User: The target is the transcription regulator AsnC/Lrp ligand binding domain-containing protein.

Target sequence: MKRKLYDGETVFGFSMAIGFALLSISPLHEKAVYETLNDKIPEIVEVHPLFGEFDILVKIECNDIDSIGDVVINKIRSTKGVLDTKTLIGTKSLSG

Starting minibinder: MSPETVKEFLEAVEEEYARRSGNGGPEDEEVLKIVEWAKEAFEKGEDPEAVLDKAIELLKSLL

Predicted starting complex, target first:
Amino acid sequence: MKRKLYDGETVFGFSMAIGFALLSISPLHEKAVYETLNDKIPEIVEVHPLFGEFDILVKIECNDIDSIGDVVINKIRSTKGVLDTKTLIGTKSLSG
Amino acid sequence: MSPETVKEFLEAVEEEYARRSGNGGPEDEEVLKIVEWAKEAFEKGEDPEAVLDKAIELLKSLL
């Protein structure tokens, strides 16, 4: 569900918010997780595999900060194979 | 990966650290040191993608 606030004259003007999530992924489900992140979650605008133990960095763009949390909890963490997430909110999202 | 994304990520890490600094200990200070290193490397013209990969690797051991 998407909402636009053109006529709302919001403090932000464009209620764009940016977030990042660091993901811990089960090695057995990596391909399926990548497919879901790339194909099924439109709020995820960048998917970056990481060097090291495991994991993925995703960049999330939403209309507002609350929506970033919803994407992480309801869409990313609910994806089979995602073991853990750490979420960071971008500074552009916090100020105007 | 764009240089803008690298900057945005590093700023998000700094903001998280700032929110924790009233409660933080040596571990939180190490996060800030990694961010400062990454910013310096970025300013010296090191490859943004390489800088981001290394920063995240170091942060994962601390976060």
């Amino acid at each position: 569900m998407k909402r636009k606030l053109y006529d709302g004259e919001t403090v932000f003007g464009f209620s764009m918010a940016i977030g990042f999530a660091l993901l811990s992924i089960s090695p057995l489900h990596e391909k399926a997780v990548y497919e879901t992140l790339n194909d099924k979650i439109p709020e995820i605008v960048e998917v970056h595999p990481l060097f090291g133990e495991f994991d993925i960095l995703v960049k999330i763009e939403c209309n507002d900060i609350d929506s970033i949390g919803d994407v992480v909890i309801n869409k990313i963490r609910s994806t089979k194979g995602v073991l853990d997430t750490k979420t960071l909110i971008g500074t552009k999202s916090l100020s105007g | 990966m764009s240089p803008e994304t690298v900057k945005e990520f590093l700023e998000a890490v700094e903001e998280e650290y700032a929110r924790r600094s009233g409660n933080g200990g040596p571990e939180d200070e190490e996060v800030l040191k990694i961010v400062e290193w990454a910013k310096e490397a970025f300013e010296k013209g090191e490859d943004p993608e390489a800088v981001l990969d290394k920063a995240i690797e170091l942060l994962k051991s601390l976060l």

Model: All structures and outcomes here are computed predictions, with no experimental confirmation.

User: What happens to binding with the binder replacements Glu16Asn/Leu63Phe?

Model: It is predicted to stay put, so the starting design remains the parent, the best design so far. Asn16, in helix 1, keeps the contact with target Leu88 and adds packing and a backbone hydrogen bond at Ile89. At the binder's C-terminus, Phe63 reaches target Leu22 and still touches Lys86, but loses the hydrogen bond to its backbone. Gains and losses may cancel.

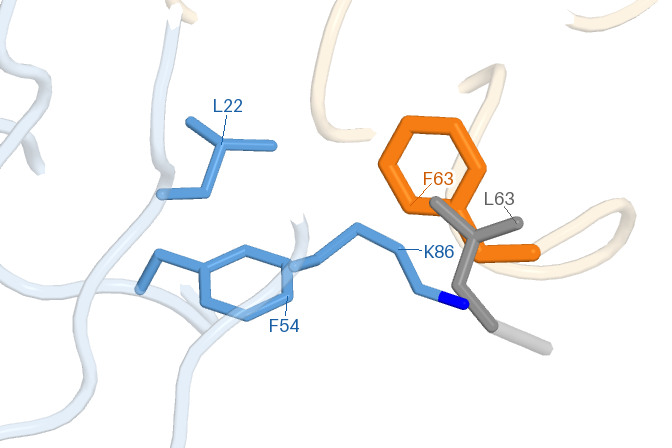
Leu63Phe beside target Leu22, Phe54 and Lys86, with the old side chain gray, the new one orange and target residues blue. These views use one predicted model apiece and draw its polar contacts as dashes; a bond that most other predictions lack is treated as absent in the text.

User: Does Tyr17Leu/Asp53Asn give the target a stronger partner than the parent?

Model: Yes, a stronger predicted partner, which becomes the parent. Binder position 17 has no stable contact before or after. In helix 3, Asp53 only grazes target Pro49, whereas Asn53 rests against target Leu50 and hydrogen-bonds to the Phe51 backbone. A neutral amide may suit this hydrophobic loop better than a charge, though neither replacement is tested alone.

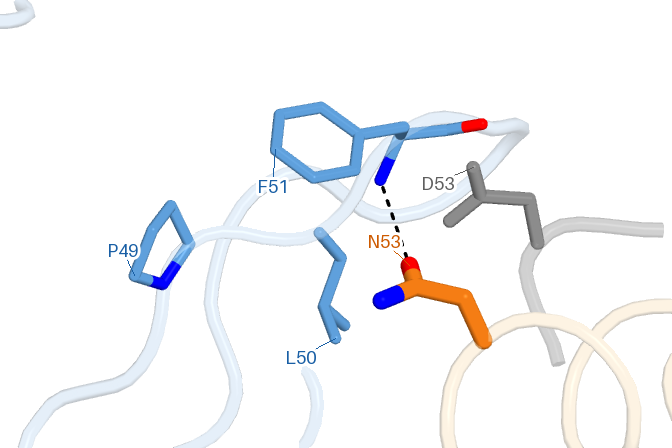
Asp53Asn beside target Pro49, Leu50 and Phe51.

User: Give me a call on Ala12Thr/Glu15Gln: keep, cut, or indifferent?

Model: Keep; modelled binding improves, and both carry forward. Thr12 retains alanine's contacts with target Phe20 and Leu88 and adds Ile89. Binder Glu15 only skims the target's Ile89 to Thr91 loop, while Gln15 settles on Gly90 and hydrogen-bonds to the Thr91 backbone. Binder Glu16 also gains a hydrogen bond to the target's Ile89 backbone. Together, the replacements seem to fasten helix 1 along this loop.

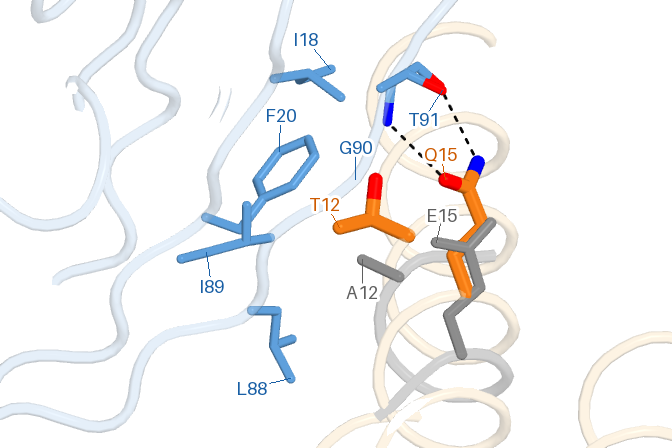
Ala12Thr/Glu15Gln with target Phe20 and Leu88 through Thr91.

User: Is the Arg19Tyr/Asn53Ile version a better binder than the parent?

Model: No, it is predicted to be poorer, and the parent stays. Binder Arg19 hydrogen-bonds to the target's Ile89 backbone, while Tyr19 finds no lasting contact. Ile53 touches target Phe51, but its side chain cannot make asparagine's hydrogen bond. Losing these polar links plausibly explains the decline.

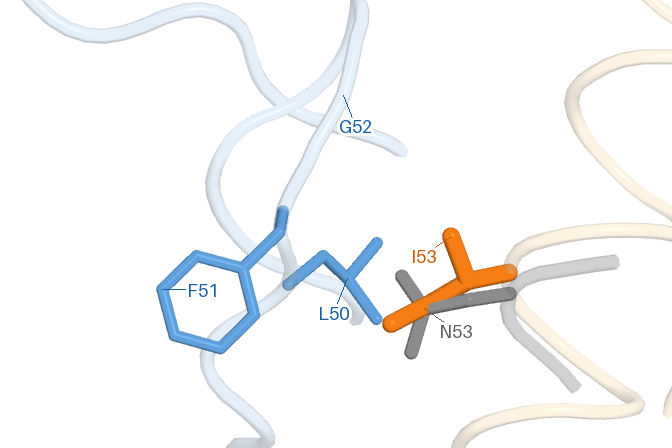
Asn53Ile beside target Leu50, Phe51 and Gly52.

User: What happens to binding in the Val13Ala variant?

Model: It is expected to go up, making this the parent. Both valine and alanine at this helix 1 position merely brush target Leu88, so the contacts don't explain the gain. Alanine's greater preference for helices might contribute.

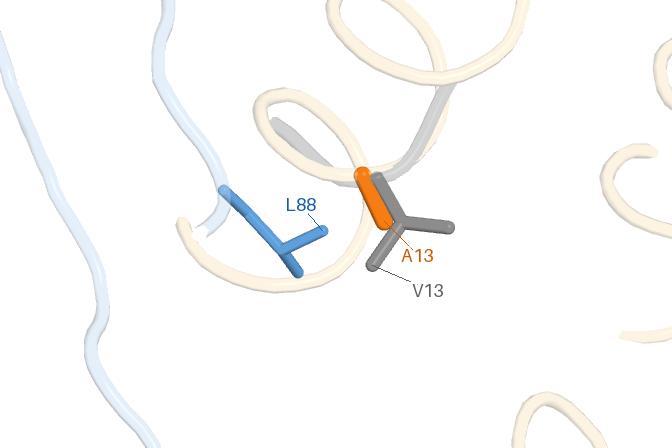
Val13Ala near target Leu88.

User: Does Phe9Ala/Leu63Val make a stronger partner for the target?

Model: No, a far weaker one by prediction, and it is dropped. In the parent, Phe9 of helix 1 sits against target Phe20, Leu57 and Leu88, and binder Leu63 also meets Leu88. The variant cannot be placed reliably, so its contacts are unknown. Shrinking both side chains probably leaves this hydrophobic patch poorly covered.

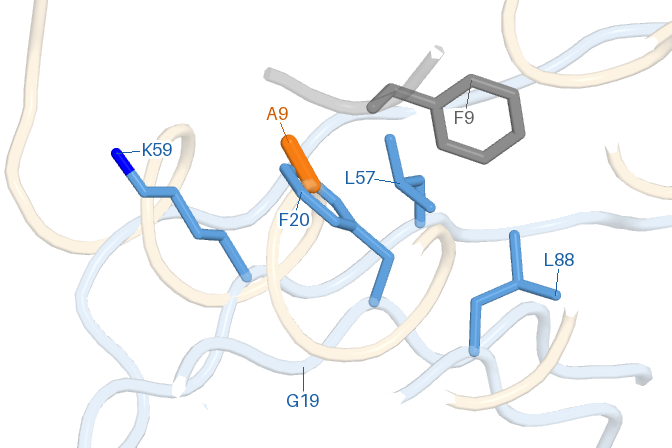
Phe9Ala overlaid on the parent's pose, with target Phe20, Leu57 and Leu88.

User: Keep, cut, or indifferent on Phe9Arg/Lys60Gln?

Model: Cut; predicted binding worsens sharply, and no trustworthy arrangement of the complex emerges. Arg9 puts a charge where the binder's ring meets the hydrophobic patch, and Gln60 cannot form lysine's salt bridge to target Glu53. Either could be responsible.

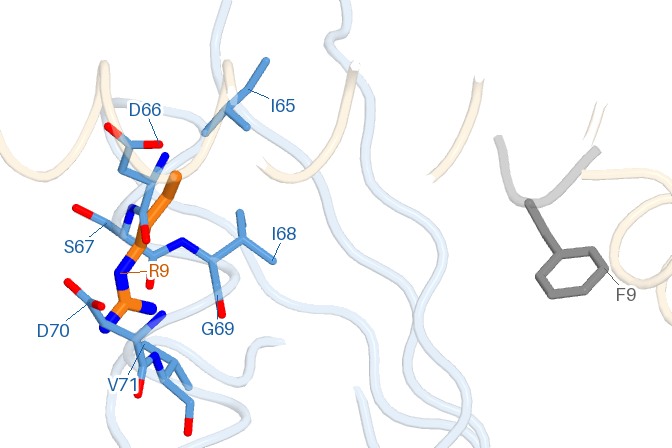
Phe9Arg overlaid on the parent's pose, with target Ile65 through Val71.

User: Is Met1Leu/Glu8His a better binder than the parent?

Model: No, it is computed to be much poorer, so the parent stands. There, Met1 touches target His48, while binder Glu8 lies against target Ile18 and Phe20 and forms salt bridges with Lys59 and Lys92. The variant's placement is uncertain. Mostly neutral histidine would be a poor partner for those lysines, though Met1Leu may also matter.

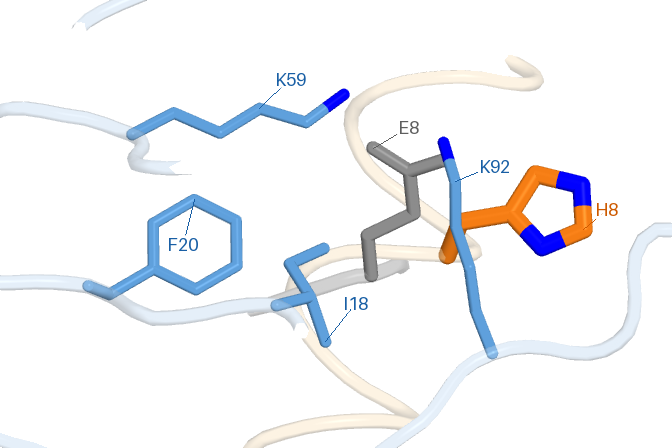
Glu8His overlaid on the parent's pose, with target Ile18, Phe20, Lys59 and Lys92.

User: What does Glu16Ser/Phe42Leu do to binding?

Model: Predicted binding rises, and this step supplies the new parent. Ser16 keeps glutamate's contact with target Leu88 and its hydrogen bond to the Ile89 backbone, and now packs against Ile89 too. Binder Leu17 also reaches target Leu88. A small polar residue may let helix 1 sit closer. Binder position 42, in helix 2, has no stable target contact either way, but an indirect contribution is possible.

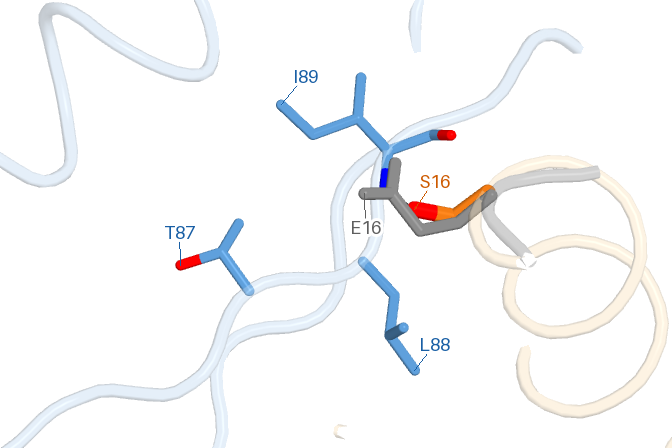
Glu16Ser beside target Thr87, Leu88 and Ile89.

User: Does the target get a stronger partner with Glu11Ser/Leu52Met?

Model: No, an equivalent one in the predictions, and the parent is unchanged. Binder position 11 makes no lasting contact in either form. Leu52 grazes target Leu50 and Leu57, and Met52 engages Leu57 more fully. However, binder Ser16 loses its packing with target Ile89, as does binder Leu63 with target Lys86, perhaps offsetting that gain.

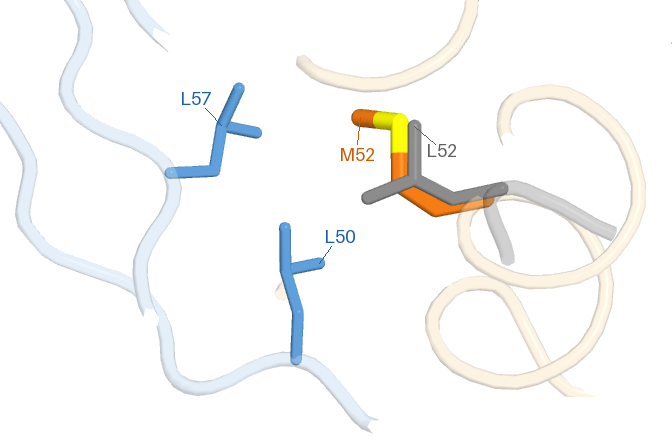
Leu52Met near target Leu50 and Leu57.

User: What is your call on Lys7Leu/Leu63Phe?

Model: Cut; modelled binding worsens. Neither residue at binder position 7 holds a target contact. Leu63 nestles against target Phe54, Lys86 and Leu88, and Phe63 trades Phe54 for Leu22. Binder Glu8 and Leu17 also lose touch with target Ile18 and Leu88, respectively, suggesting a shift in how the binder sits.

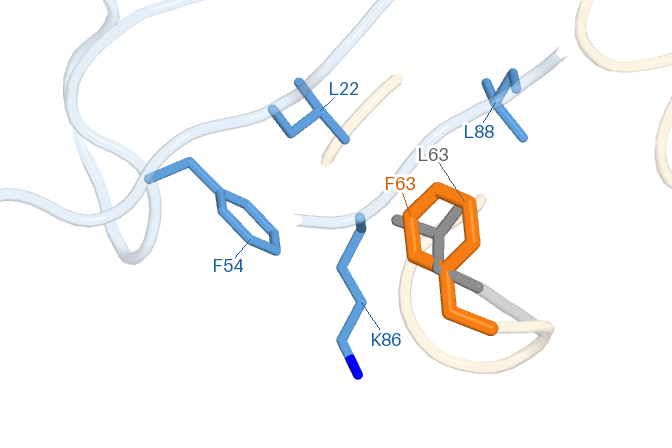
Leu63Phe with target Leu22, Phe54, Lys86 and Leu88.

User: Does the Glu8Thr/Leu63Trp version bind better than the parent?

Model: No, it is predicted to bind far worse and is discarded. Thr8 still touches target Ile18 and Phe20 but has no salt bridges to Lys59 and Lys92. Trp63 exchanges target Phe54 for Leu22. Binder Leu17 loses target Leu88, binder Ile56 loses target Phe54, and binder Arg20 approaches the likewise positive target Lys86. Lost charge pairing and added bulk may both contribute.

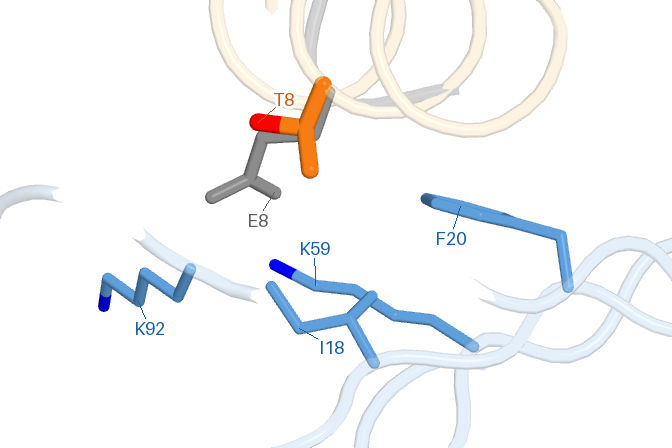
Glu8Thr with target Ile18, Phe20, Lys59 and Lys92.

User: What happens to binding with Leu63Phe alone?

Model: It is expected to go down, so leucine stays. Phe63 keeps target Phe54, Lys86 and Leu88 and adds Leu22, yet binder Ser16 stops packing against target Ile89. The larger ring may disturb the fit elsewhere. Its flat result in the first step comes with a different parent and with Glu16Asn, either of which could mask a cost.

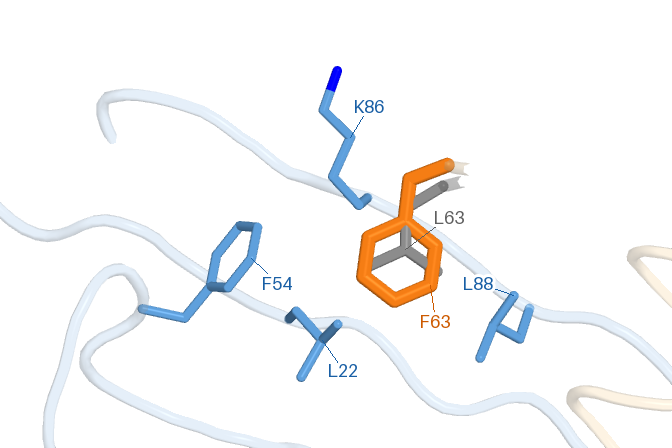
Leu63Phe among target Leu22, Phe54, Lys86 and Leu88.

User: Does Leu52Ala give the target a stronger partner?

Model: No, the modelled partner is equivalent, and the parent is retained. Ala52 gives up leucine's faint contacts with target Leu50 and Leu57, while binder Met1 and Thr5 gain packing against target Leu57 and Glu46, respectively. With methionine also tolerated, binder position 52 appears peripheral.

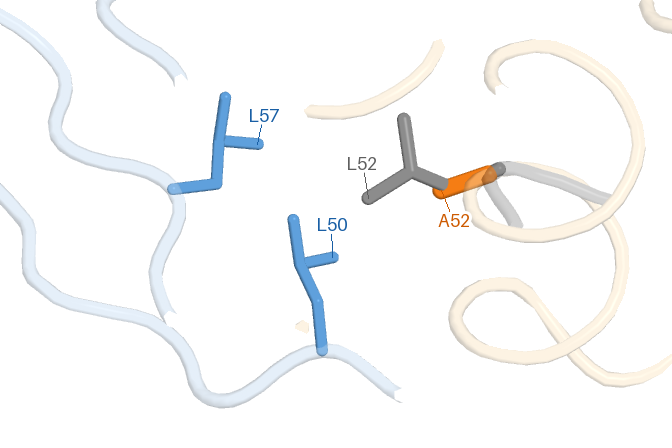
Leu52Ala near target Leu50 and Leu57.

User: Thr12Phe/Leu63Met: keep, cut, or indifferent?

Model: Cut; computed binding falls steeply. Phe12 keeps target Phe20 but leaves Leu88 and Ile89 for Ile18 and Gly90. Met63 keeps target Lys86 and gains Leu22, but loses Phe54 and Leu88. Among other shifts, binder Ser16 loses its packing with target Ile89. Both replacements abandon target Leu88, a plausible cause, although their shares cannot be separated.

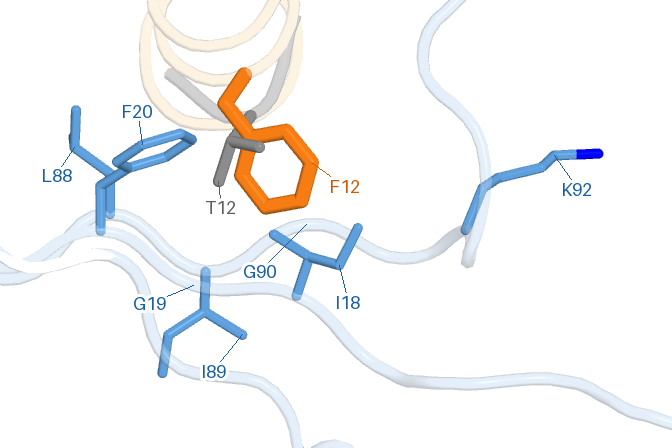
Thr12Phe with target Ile18, Phe20, Leu88, Ile89 and Gly90.

User: Is Ser16Arg/Ile56Leu a better binder than the parent?

Model: No, it is predicted to be much poorer and is not adopted. Arg16 touches target Leu88 but loses serine's packing and hydrogen bond at Ile89. In helix 3, Leu56 retains target Leu22 and Leu50 but loses Phe54. Binder Leu17 also parts from target Leu88, and binder Arg19 loses its hydrogen bond to target Ile89. Arginine may unsettle the fit along this loop, while leucine's different branching may fit less well.

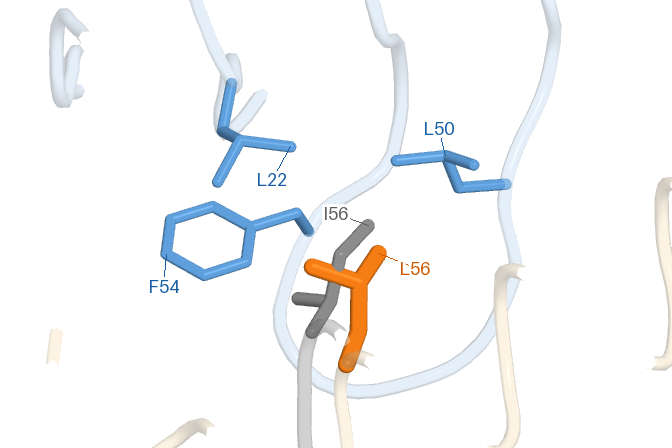
Ile56Leu with target Leu22, Leu50 and Phe54.

User: Which design is best overall?

Model: The one carrying Ala12Thr/Val13Ala/Glu15Gln/Glu16Ser/Tyr17Leu/Phe42Leu/Asp53Asn. It is predicted to bind far better than the start, with a confidently modelled interface.

Its sequence: MSPETVKEFLETAEQSLARRSGNGGPEDEEVLKIVEWAKEALEKGEDPEAVLNKAIELLKSLL

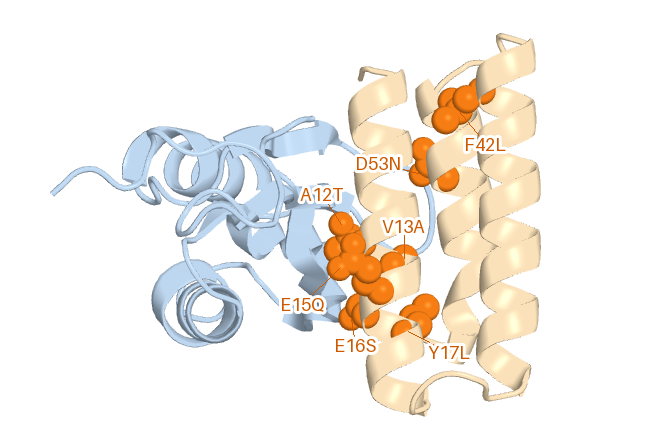
The whole final complex, with the target pale blue, the binder pale orange and side chains that differ from the start as orange spheres.

User: What does this target want from a binder?

Model: The predictions favor a hydrophobic center edged with polar links, though most evidence comes from paired replacements. Aromatic Phe9 and compact Thr12 on the binder cover target Phe20 and Leu88, while the binder's aliphatic Ile56 and Leu63 both meet target Phe54. Binder Glu8 supplies a negative charge for target Lys59 and Lys92, and binder Lys60 a positive one for target Glu53.

They also favor hydrogen-bond donors facing the target's loop backbone: binder Gln15 to target Thr91, binder Ser16 and Arg19 to target Ile89, binder Arg20 to target Thr87, and binder Asn53 to target Phe51. On the binder, alanine is preferred to valine at 13, while 11 and 52 appear tolerant.

The predictions argue against shrinking or charging binder position 9, removing the acid at 8, giving up the donors at 19 and 53, combining arginine at 16 with leucine at 56, or placing bulky aromatics at 12 or 63.